Designing a minibinder against a Neptunomonas DUF5675 family protein

The target is a DUF5675 family protein from Neptunomonas: MADQNGCTIRVVRKWQTPSSTISEYTVDDADISGYMLEEKGPSTTLPNLDRRIPAGSYSLMWHSSARFKKILPKLFNDEVPASRQILIHRGNSASDTEGCLLPGTSKGPNHVNKSGVKVQELIKHLQACDINSSQVIITEEFS

The starting minibinder has 74 residues: VKKARYRKQYIDVDLSPEEVREQLAELFGVSVSNVKASLRKDSKGKTVRVYILTLPDGFEIKFIEPDENSSYLN

Predicted complex (target, then binder):
Amino acid sequence: MADQNGCTIRVVRKWQTPSSTISEYTVDDADISGYMLEEKGPSTTLPNLDRRIPAGSYSLMWHSSARFKKILPKLFNDEVPASRQILIHRGNSASDTEGCLLPGTSKGPNHVNKSGVKVQELIKHLQACDINSSQVIITEEFS
Amino acid sequence: VKKARYRKQYIDVDLSPEEVREQLAELFGVSVSNVKASLRKDSKGKTVRVYILTLPDGFEIKFIEPDENSSYLN
Repeated sequence: MADQNGCTIRVVRKWQTPSSTISEYTVDDADISGYMLEEKGPSTTLPNLDRRIPAGSYSLMWHSSARFKKILPKLFNDEVPASRQILIHRGNSASDTEGCLLPGTSKGPNHVNKSGVKVQELIKHLQACDINSSQVIITEEFS
Repeated sequence: VKKARYRKQYIDVDLSPEEVREQLAELFGVSVSNVKASLRKDSKGKTVRVYILTLPDGFEIKFIEPDENSSYLN
């Protein structure tokens, strides 16, 4: 059963290159959308392979990040444990992702723009939700 | 509403409790004095840290640190 008090972020993978994956995202019941940059495929549940996580539904929790000096949302599910450290965090190029999701206002080859602005936008939205009941739903629509 | 309300949320941390309190205070726009850290036992008896953030209207958010093998994550 879907979580009723949480927020839902829908991420649709649409473009991939040998270096990265780019998606469009929307947030249910909010005027929030943009692009996400991830690692290249093929997808894997395993850490440290420079690959994106599998499509599917992910739960969220807060993560206190030493690297970014802020609290960020962390994705996890039964197949991708929280120890994999898949965050939504700022970054504009494929080399910044390390398996994470990097939101941006616009996209280019293997990059997104103004990632910090979109991260803050998503964090502000999620702080108003029950993050334990929130989800990120990743689907694929590669041409 | 007169009755105190709260929301439980999971947080994992890789910083000291004081640094986590500061990050939570910044995230929710409160002073660090409104974020308290304490220890408790989880359902498996393991000691975990809980951060209790109080908003200006008195609403509390309890951030619970899951353990490495917590059922919260699986």

All structures and binding effects described here are predicted by computation, and none has been measured.

The first step changes the binder's Leu73, a loop residue, to phenylalanine. The starting design has no reliable docking position, so its contacts are unknown. Leu73Phe is predicted to make no real difference. The placement stays uncertain, and the start remains the reference, the best design so far, which only an improvement replaces.

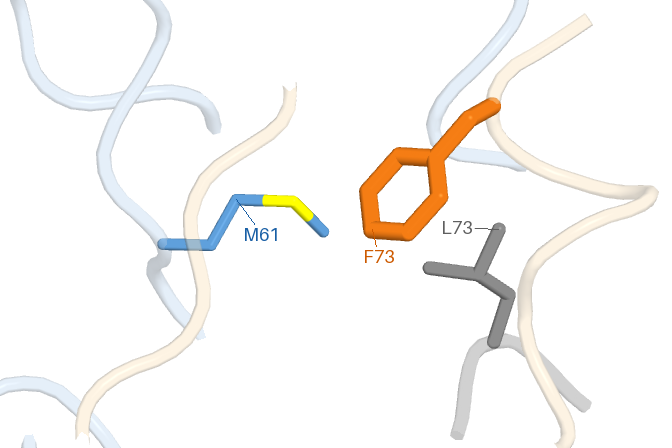
Leu73Phe beside target Met61, with the old binder laid onto the new pose, the old side chain gray, the new one orange and the target blue. The close-ups each come from a single predicted structure, whose polar contacts are dashed; the discussion ignores those that don't recur across predictions.

Leu73Tyr puts a more polar ring at the same position. By the model, binding is about as likely as before. Neither aromatic residue settles the binder onto the target.

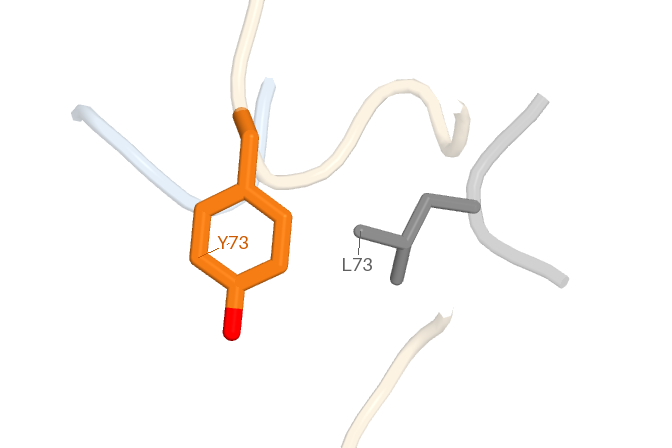
Leu73Tyr, with the old binder laid onto the new pose and no target residue close enough to draw.

Leu27Phe enlarges a residue in the binder's first helix, again with no known contacts. The predicted effect is neutral. Phe27 lies against target Trp62, Ile71, Ile123 and Gln127, and its backbone hydrogen-bonds to Gln127, but reaching this largely hydrophobic patch is apparently not enough.

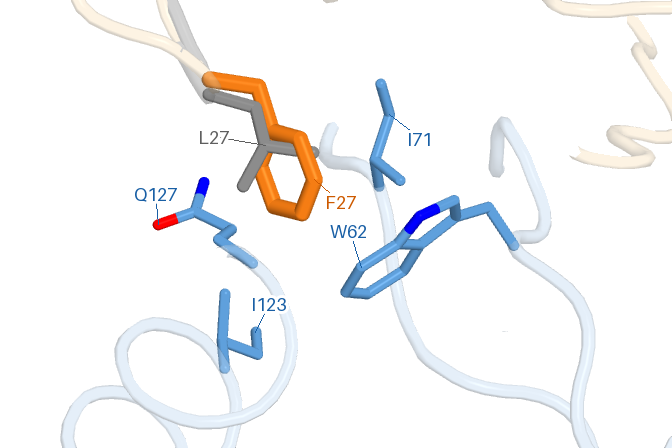
Leu27Phe with target Trp62, Ile71, Ile123 and Gln127.

Asp12Ser removes a negative charge from the first strand of the still unplaced reference. It is predicted to be highly advantageous and becomes the new reference. Ser12 pairs backbone to backbone with target Trp62 and Ser64, as neighbouring strands do in a sheet, and hydrogen-bonds to His63 and Lys74. A small, neutral hydroxyl probably fits this seam better than a carboxylate, which is costly to strip of water.

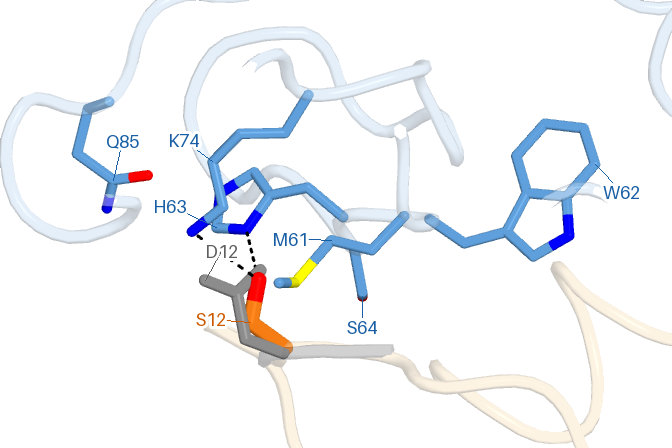
Asp12Ser with target Trp62, His63, Ser64 and Lys74.

The next step combines Gln9Met, Val20Ala, Gln23Ile and Phe63Tyr. Binder Gln9 hydrogen-bonds to target Trp62, which binder Phe63 also touches. Val20 grazes target Ser64, and Gln23 hydrogen-bonds to it. The model makes this variant far less likely to bind and cannot place it reliably. Losing both glutamine amides may matter, but no change is isolated.

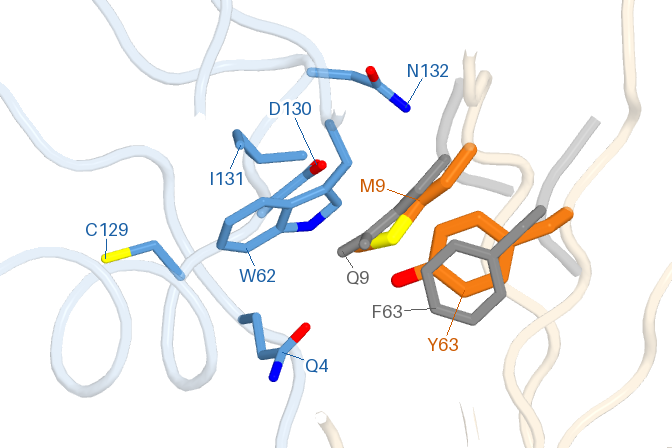
Gln9Met and Phe63Tyr with target Trp62, Asp130 and Ile131.

Ser12Thr adds a methyl group to the serine that bonds to target His63 and Lys74. The change is predicted to be advantageous and is carried forward. Thr12 keeps the serine's bonds and also rests against Lys74, while binder Asp14 gains a bond to the backbone of target Ala66. The extra packing and threonine's preference for strands may both help.

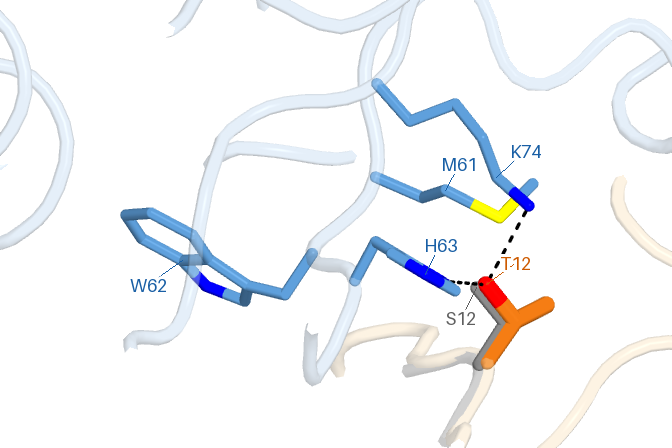
Ser12Thr with target Trp62, His63 and Lys74.

Gln9Phe, Asp14Ile, Leu55Tyr and Phe59Tyr come together. Gln9 touches target Trp62 and Ile131, and the loop residue Asp14 runs along target His63 to Ala66. Leu55 and Phe59 have no lasting target contact. The set is predicted to be very damaging, leaving no dependable pose. The two interface changes are the likelier causes.

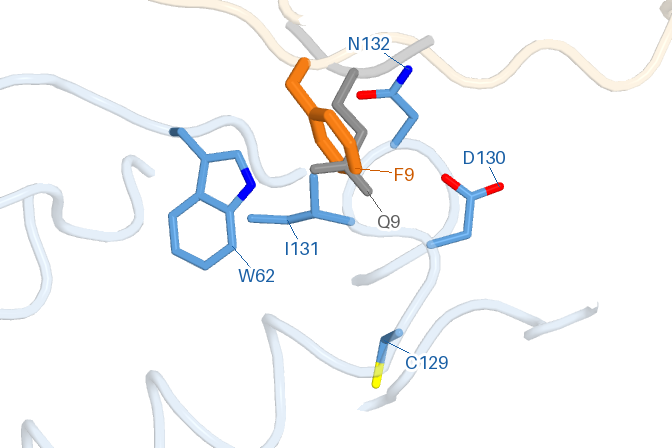
Gln9Phe laid onto the earlier pose, near target Trp62 and Ile131.

Asp14Trp alone replaces the side chain that hydrogen-bonds to target His63 and the Ala66 backbone. Binding becomes far less likely by the model, and the placement is uncertain. A bulky indole probably cannot stand in for a compact hydrogen-bond acceptor here.

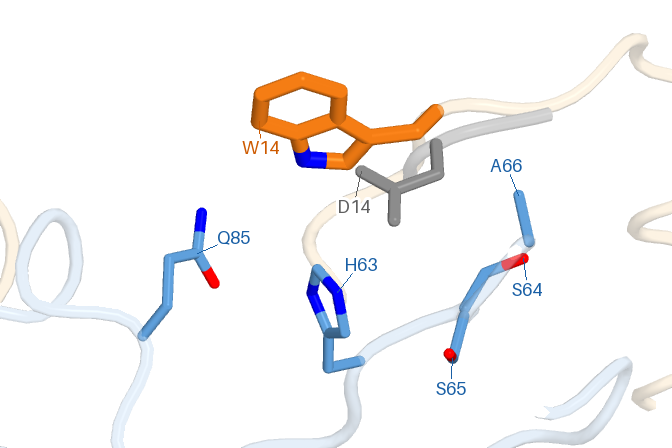
Asp14Trp with target His63, Ser64, Ala66 and Gln85.

Lys8Glu and Leu15Ala alter a strand residue whose backbone bonds to target Asn132 and a loop residue that touches target Ala66. The pair is predicted to be advantageous and joins the reference. Both contacts persist, binder Tyr6 now meets target Cys129 and Asp130, and Thr12 and Asp14 give up some contacts. This mixed exchange does not clearly explain the gain.

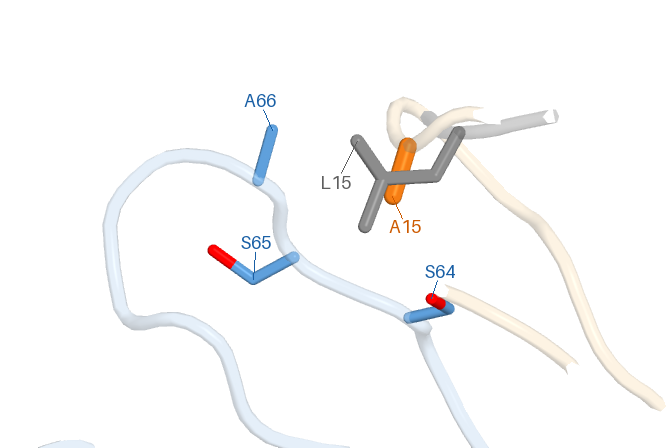
Leu15Ala with target Ser64, Ser65 and Ala66.

Ile11Val shortens a strand residue lying against target Trp62. By the model, this design is less likely to bind. Val11 still touches the ring, but binder Tyr10 loses its backbone pairing with Trp62, and Tyr6 loses its new contacts. Isoleucine's extra carbon may help seat the whole strand.

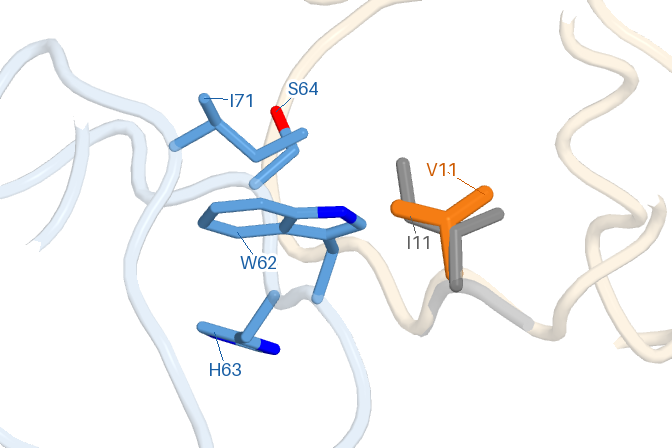
Ile11Val with target Trp62 and Ile71.

Another step groups Thr12Ser, Val13Ala, Leu27Met and Phe28Tyr. Thr12 pairs with the target strand, and Val13 touches target Ser64. Leu27 meets target Trp62, Ile71 and Gln127, and Phe28 also touches Gln127. The combination is predicted to be advantageous, and all four are kept. Ser12 preserves the pairing, Met27 adds a backbone bond to Gln127, and Ala13 and Tyr28 only brush the target. Binder Ile11 reaches target Ile71, and Asp14 regains its bond to target His63. Smaller strand residues may allow a closer fit, though no single change can take the credit.

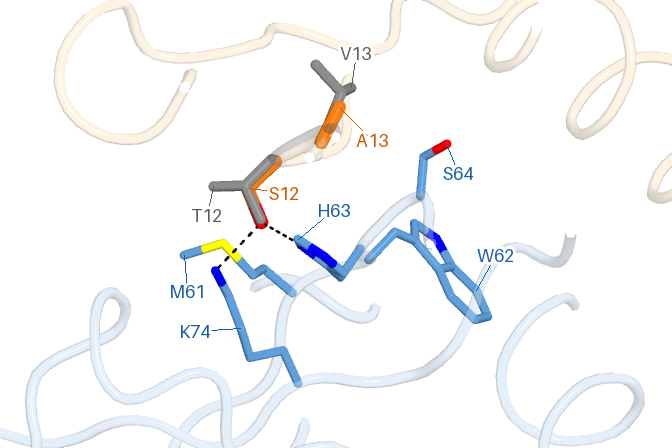
Thr12Ser and Val13Ala with target Trp62, His63, Ser64 and Lys74.

Gln9Met, Asp14Glu, Val20Leu and Leu24Pro change residues that touch target Trp62, His63, Ser64 and Ile71, respectively. Together they are predicted to be severely damaging. The binder still docks, but without the bonds from position 9 to Trp62 and from position 14 to target Ala66. Proline, lacking a backbone NH, may also disturb the binder's helix.

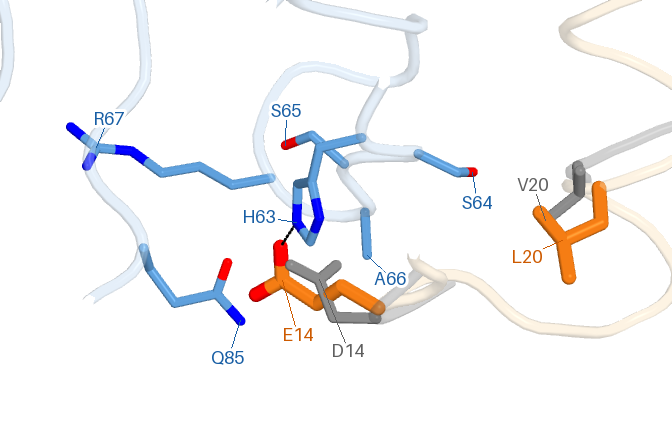
Asp14Glu and Val20Leu with target His63, Ser64 and Ala66.

Tyr10Asp replaces a residue that pairs with the backbone of target Trp62 and leans on target Asn132. The model finds binding far less likely and gives no trustworthy pose. Aspartate is a poor strand former with little packing surface, so it may undermine the pairing.

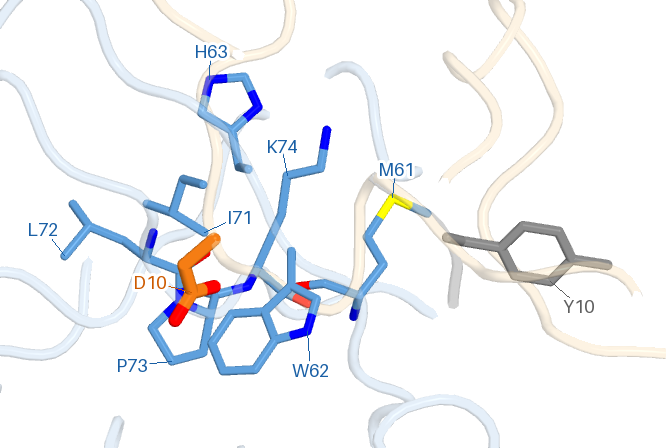
Tyr10Asp laid onto the earlier pose, near target Met61, Trp62 and His63.

Gln9Asp and Gln23Arg put charges in place of two amides. Gln9 bonds to target Trp62, while Gln23 bonds to target Ser64 and Ser65 and lies along Lys69 to Ile71. The pair is predicted to be strongly damaging, and the docking becomes unreliable. Either lost hydrogen bonds or another aspartate in the strand could be responsible.

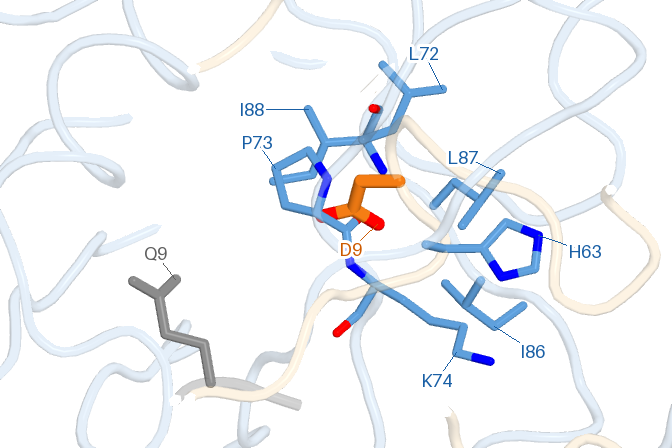
Gln9Asp laid onto the earlier pose, with target His63, Leu72, Pro73 and Lys74.

Gln9Arg changes only the glutamine that touches target Trp62 and Ile131. It is predicted to be tolerated, leaving the reference as it is. Arg9 instead forms a salt bridge with target Asp130 and a hydrogen bond with target Gln4, which may offset the lost contacts.

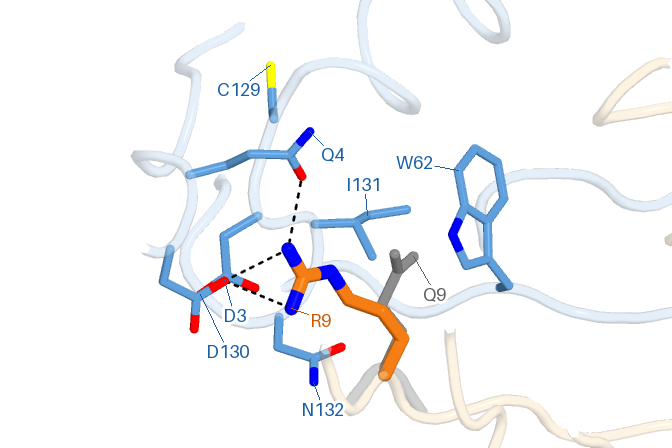
Gln9Arg with target Gln4, Trp62, Asp130 and Ile131.

Leu24Ile reshapes a helix residue resting on target Ile71. The modelled likelihood of binding hardly moves. Ile24 keeps that contact, so either hydrophobic shape seems to serve, even though binder Gln9 loses its bond to target Trp62.

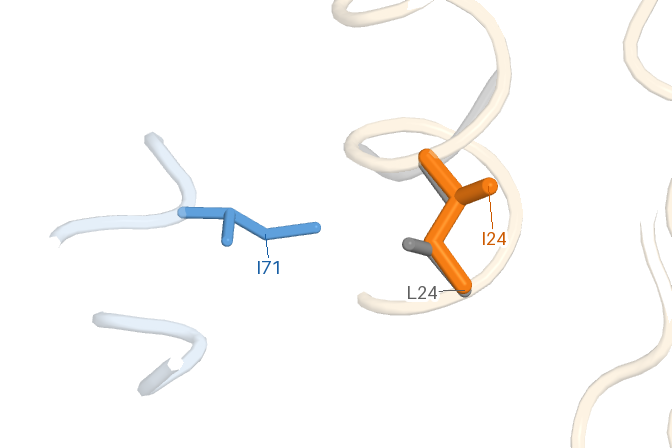
Leu24Ile with target Ile71.

Tyr10Leu removes the ring lying against target Asn132. This change is predicted to be tolerated, with no gain. Leu10 retains the backbone bonds to target Trp62 and Asn132 and packs against target Met61. Set beside the aspartate result, this suggests that the position needs a sizeable, strand-compatible residue, aromatic or otherwise.

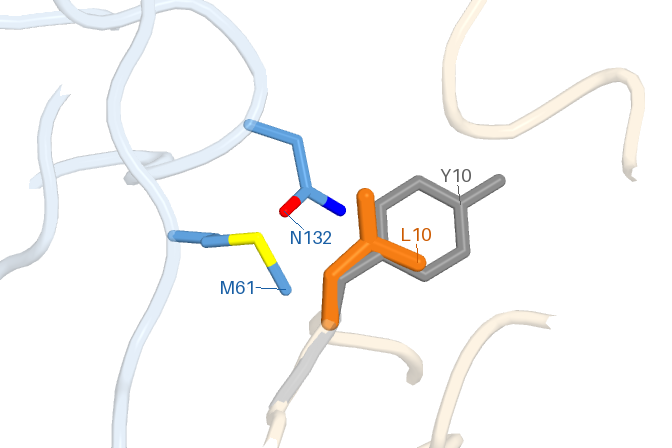
Tyr10Leu with target Met61 and Asn132.

Asp14Tyr swaps out the residue bonded to target His63, Ser64 and Ala66. The variant is less likely to bind, by the model. Tyr14 touches His63 and bonds to target Gln85, but the original bonds vanish, and binder Ala15, Val20 and Gln23 lose contacts too. As with tryptophan, the ring probably crowds the loop away from the target.

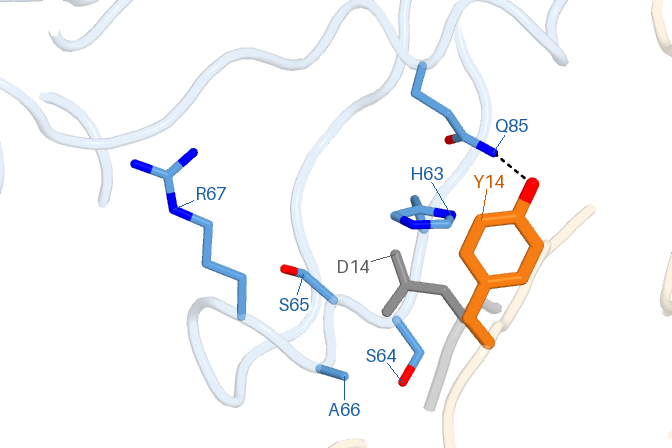
Asp14Tyr with target His63, Ser64, Ala66 and Gln85.

Ala15Glu adds a charge where the binder's loop touches target Ala66. It is predicted to be neutral and is not kept. Glu15 gains a salt bridge with target Lys69 and a bond to target Ser64, while binder Gln23 loses its bonds to Ser64 and Ser65. The gains and losses plausibly cancel.

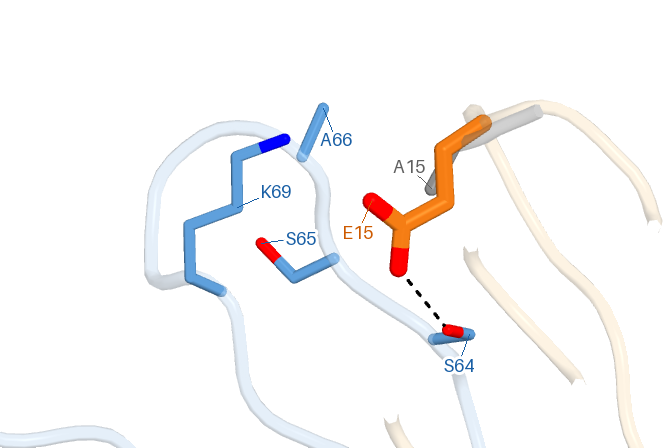
Ala15Glu with target Ser64, Ser65, Ala66 and Lys69.

The best design overall carries Lys8Glu, Asp12Ser, Val13Ala, Leu15Ala, Leu27Met and Phe28Tyr. By the model, it has a confident interface and is far more likely to bind than the start.

Its sequence is: VKKARYREQYISADASPEEVREQLAEMYGVSVSNVKASLRKDSKGKTVRVYILTLPDGFEIKFIEPDENSSYLN

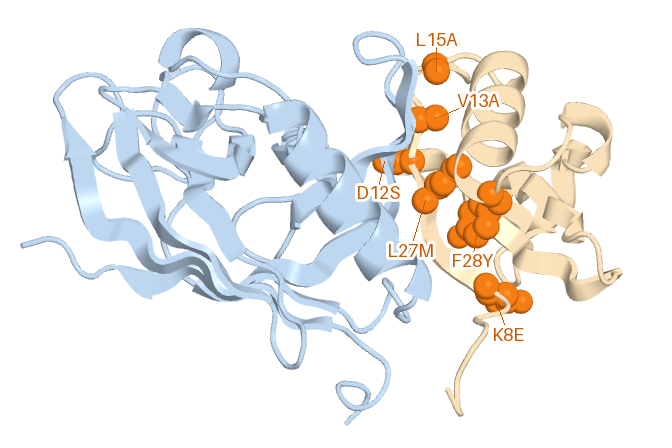
The final complex, with the target pale blue, the binder pale orange and side chains that differ from the start as orange spheres.

The predictions favor a binder that pairs a strand with target Trp62 to Ser64, through binder positions 10, 12 and 14. They prefer tyrosine or leucine at 10, isoleucine over valine at 11, a small hydroxyl at 12 and aspartate at 14. Beside the strand, hydrophobic helix residues at 24 and 27 cover the patch around target Ile71 and Trp62, while binder Gln23 bonds to target Ser64 and Ser65. Position 9 accepts glutamine or arginine, and position 15 alanine or glutamate, although the added salt bridges bring no predicted gain. The clearest things to avoid are aspartate at 10 or 12 and large aromatic rings at 14.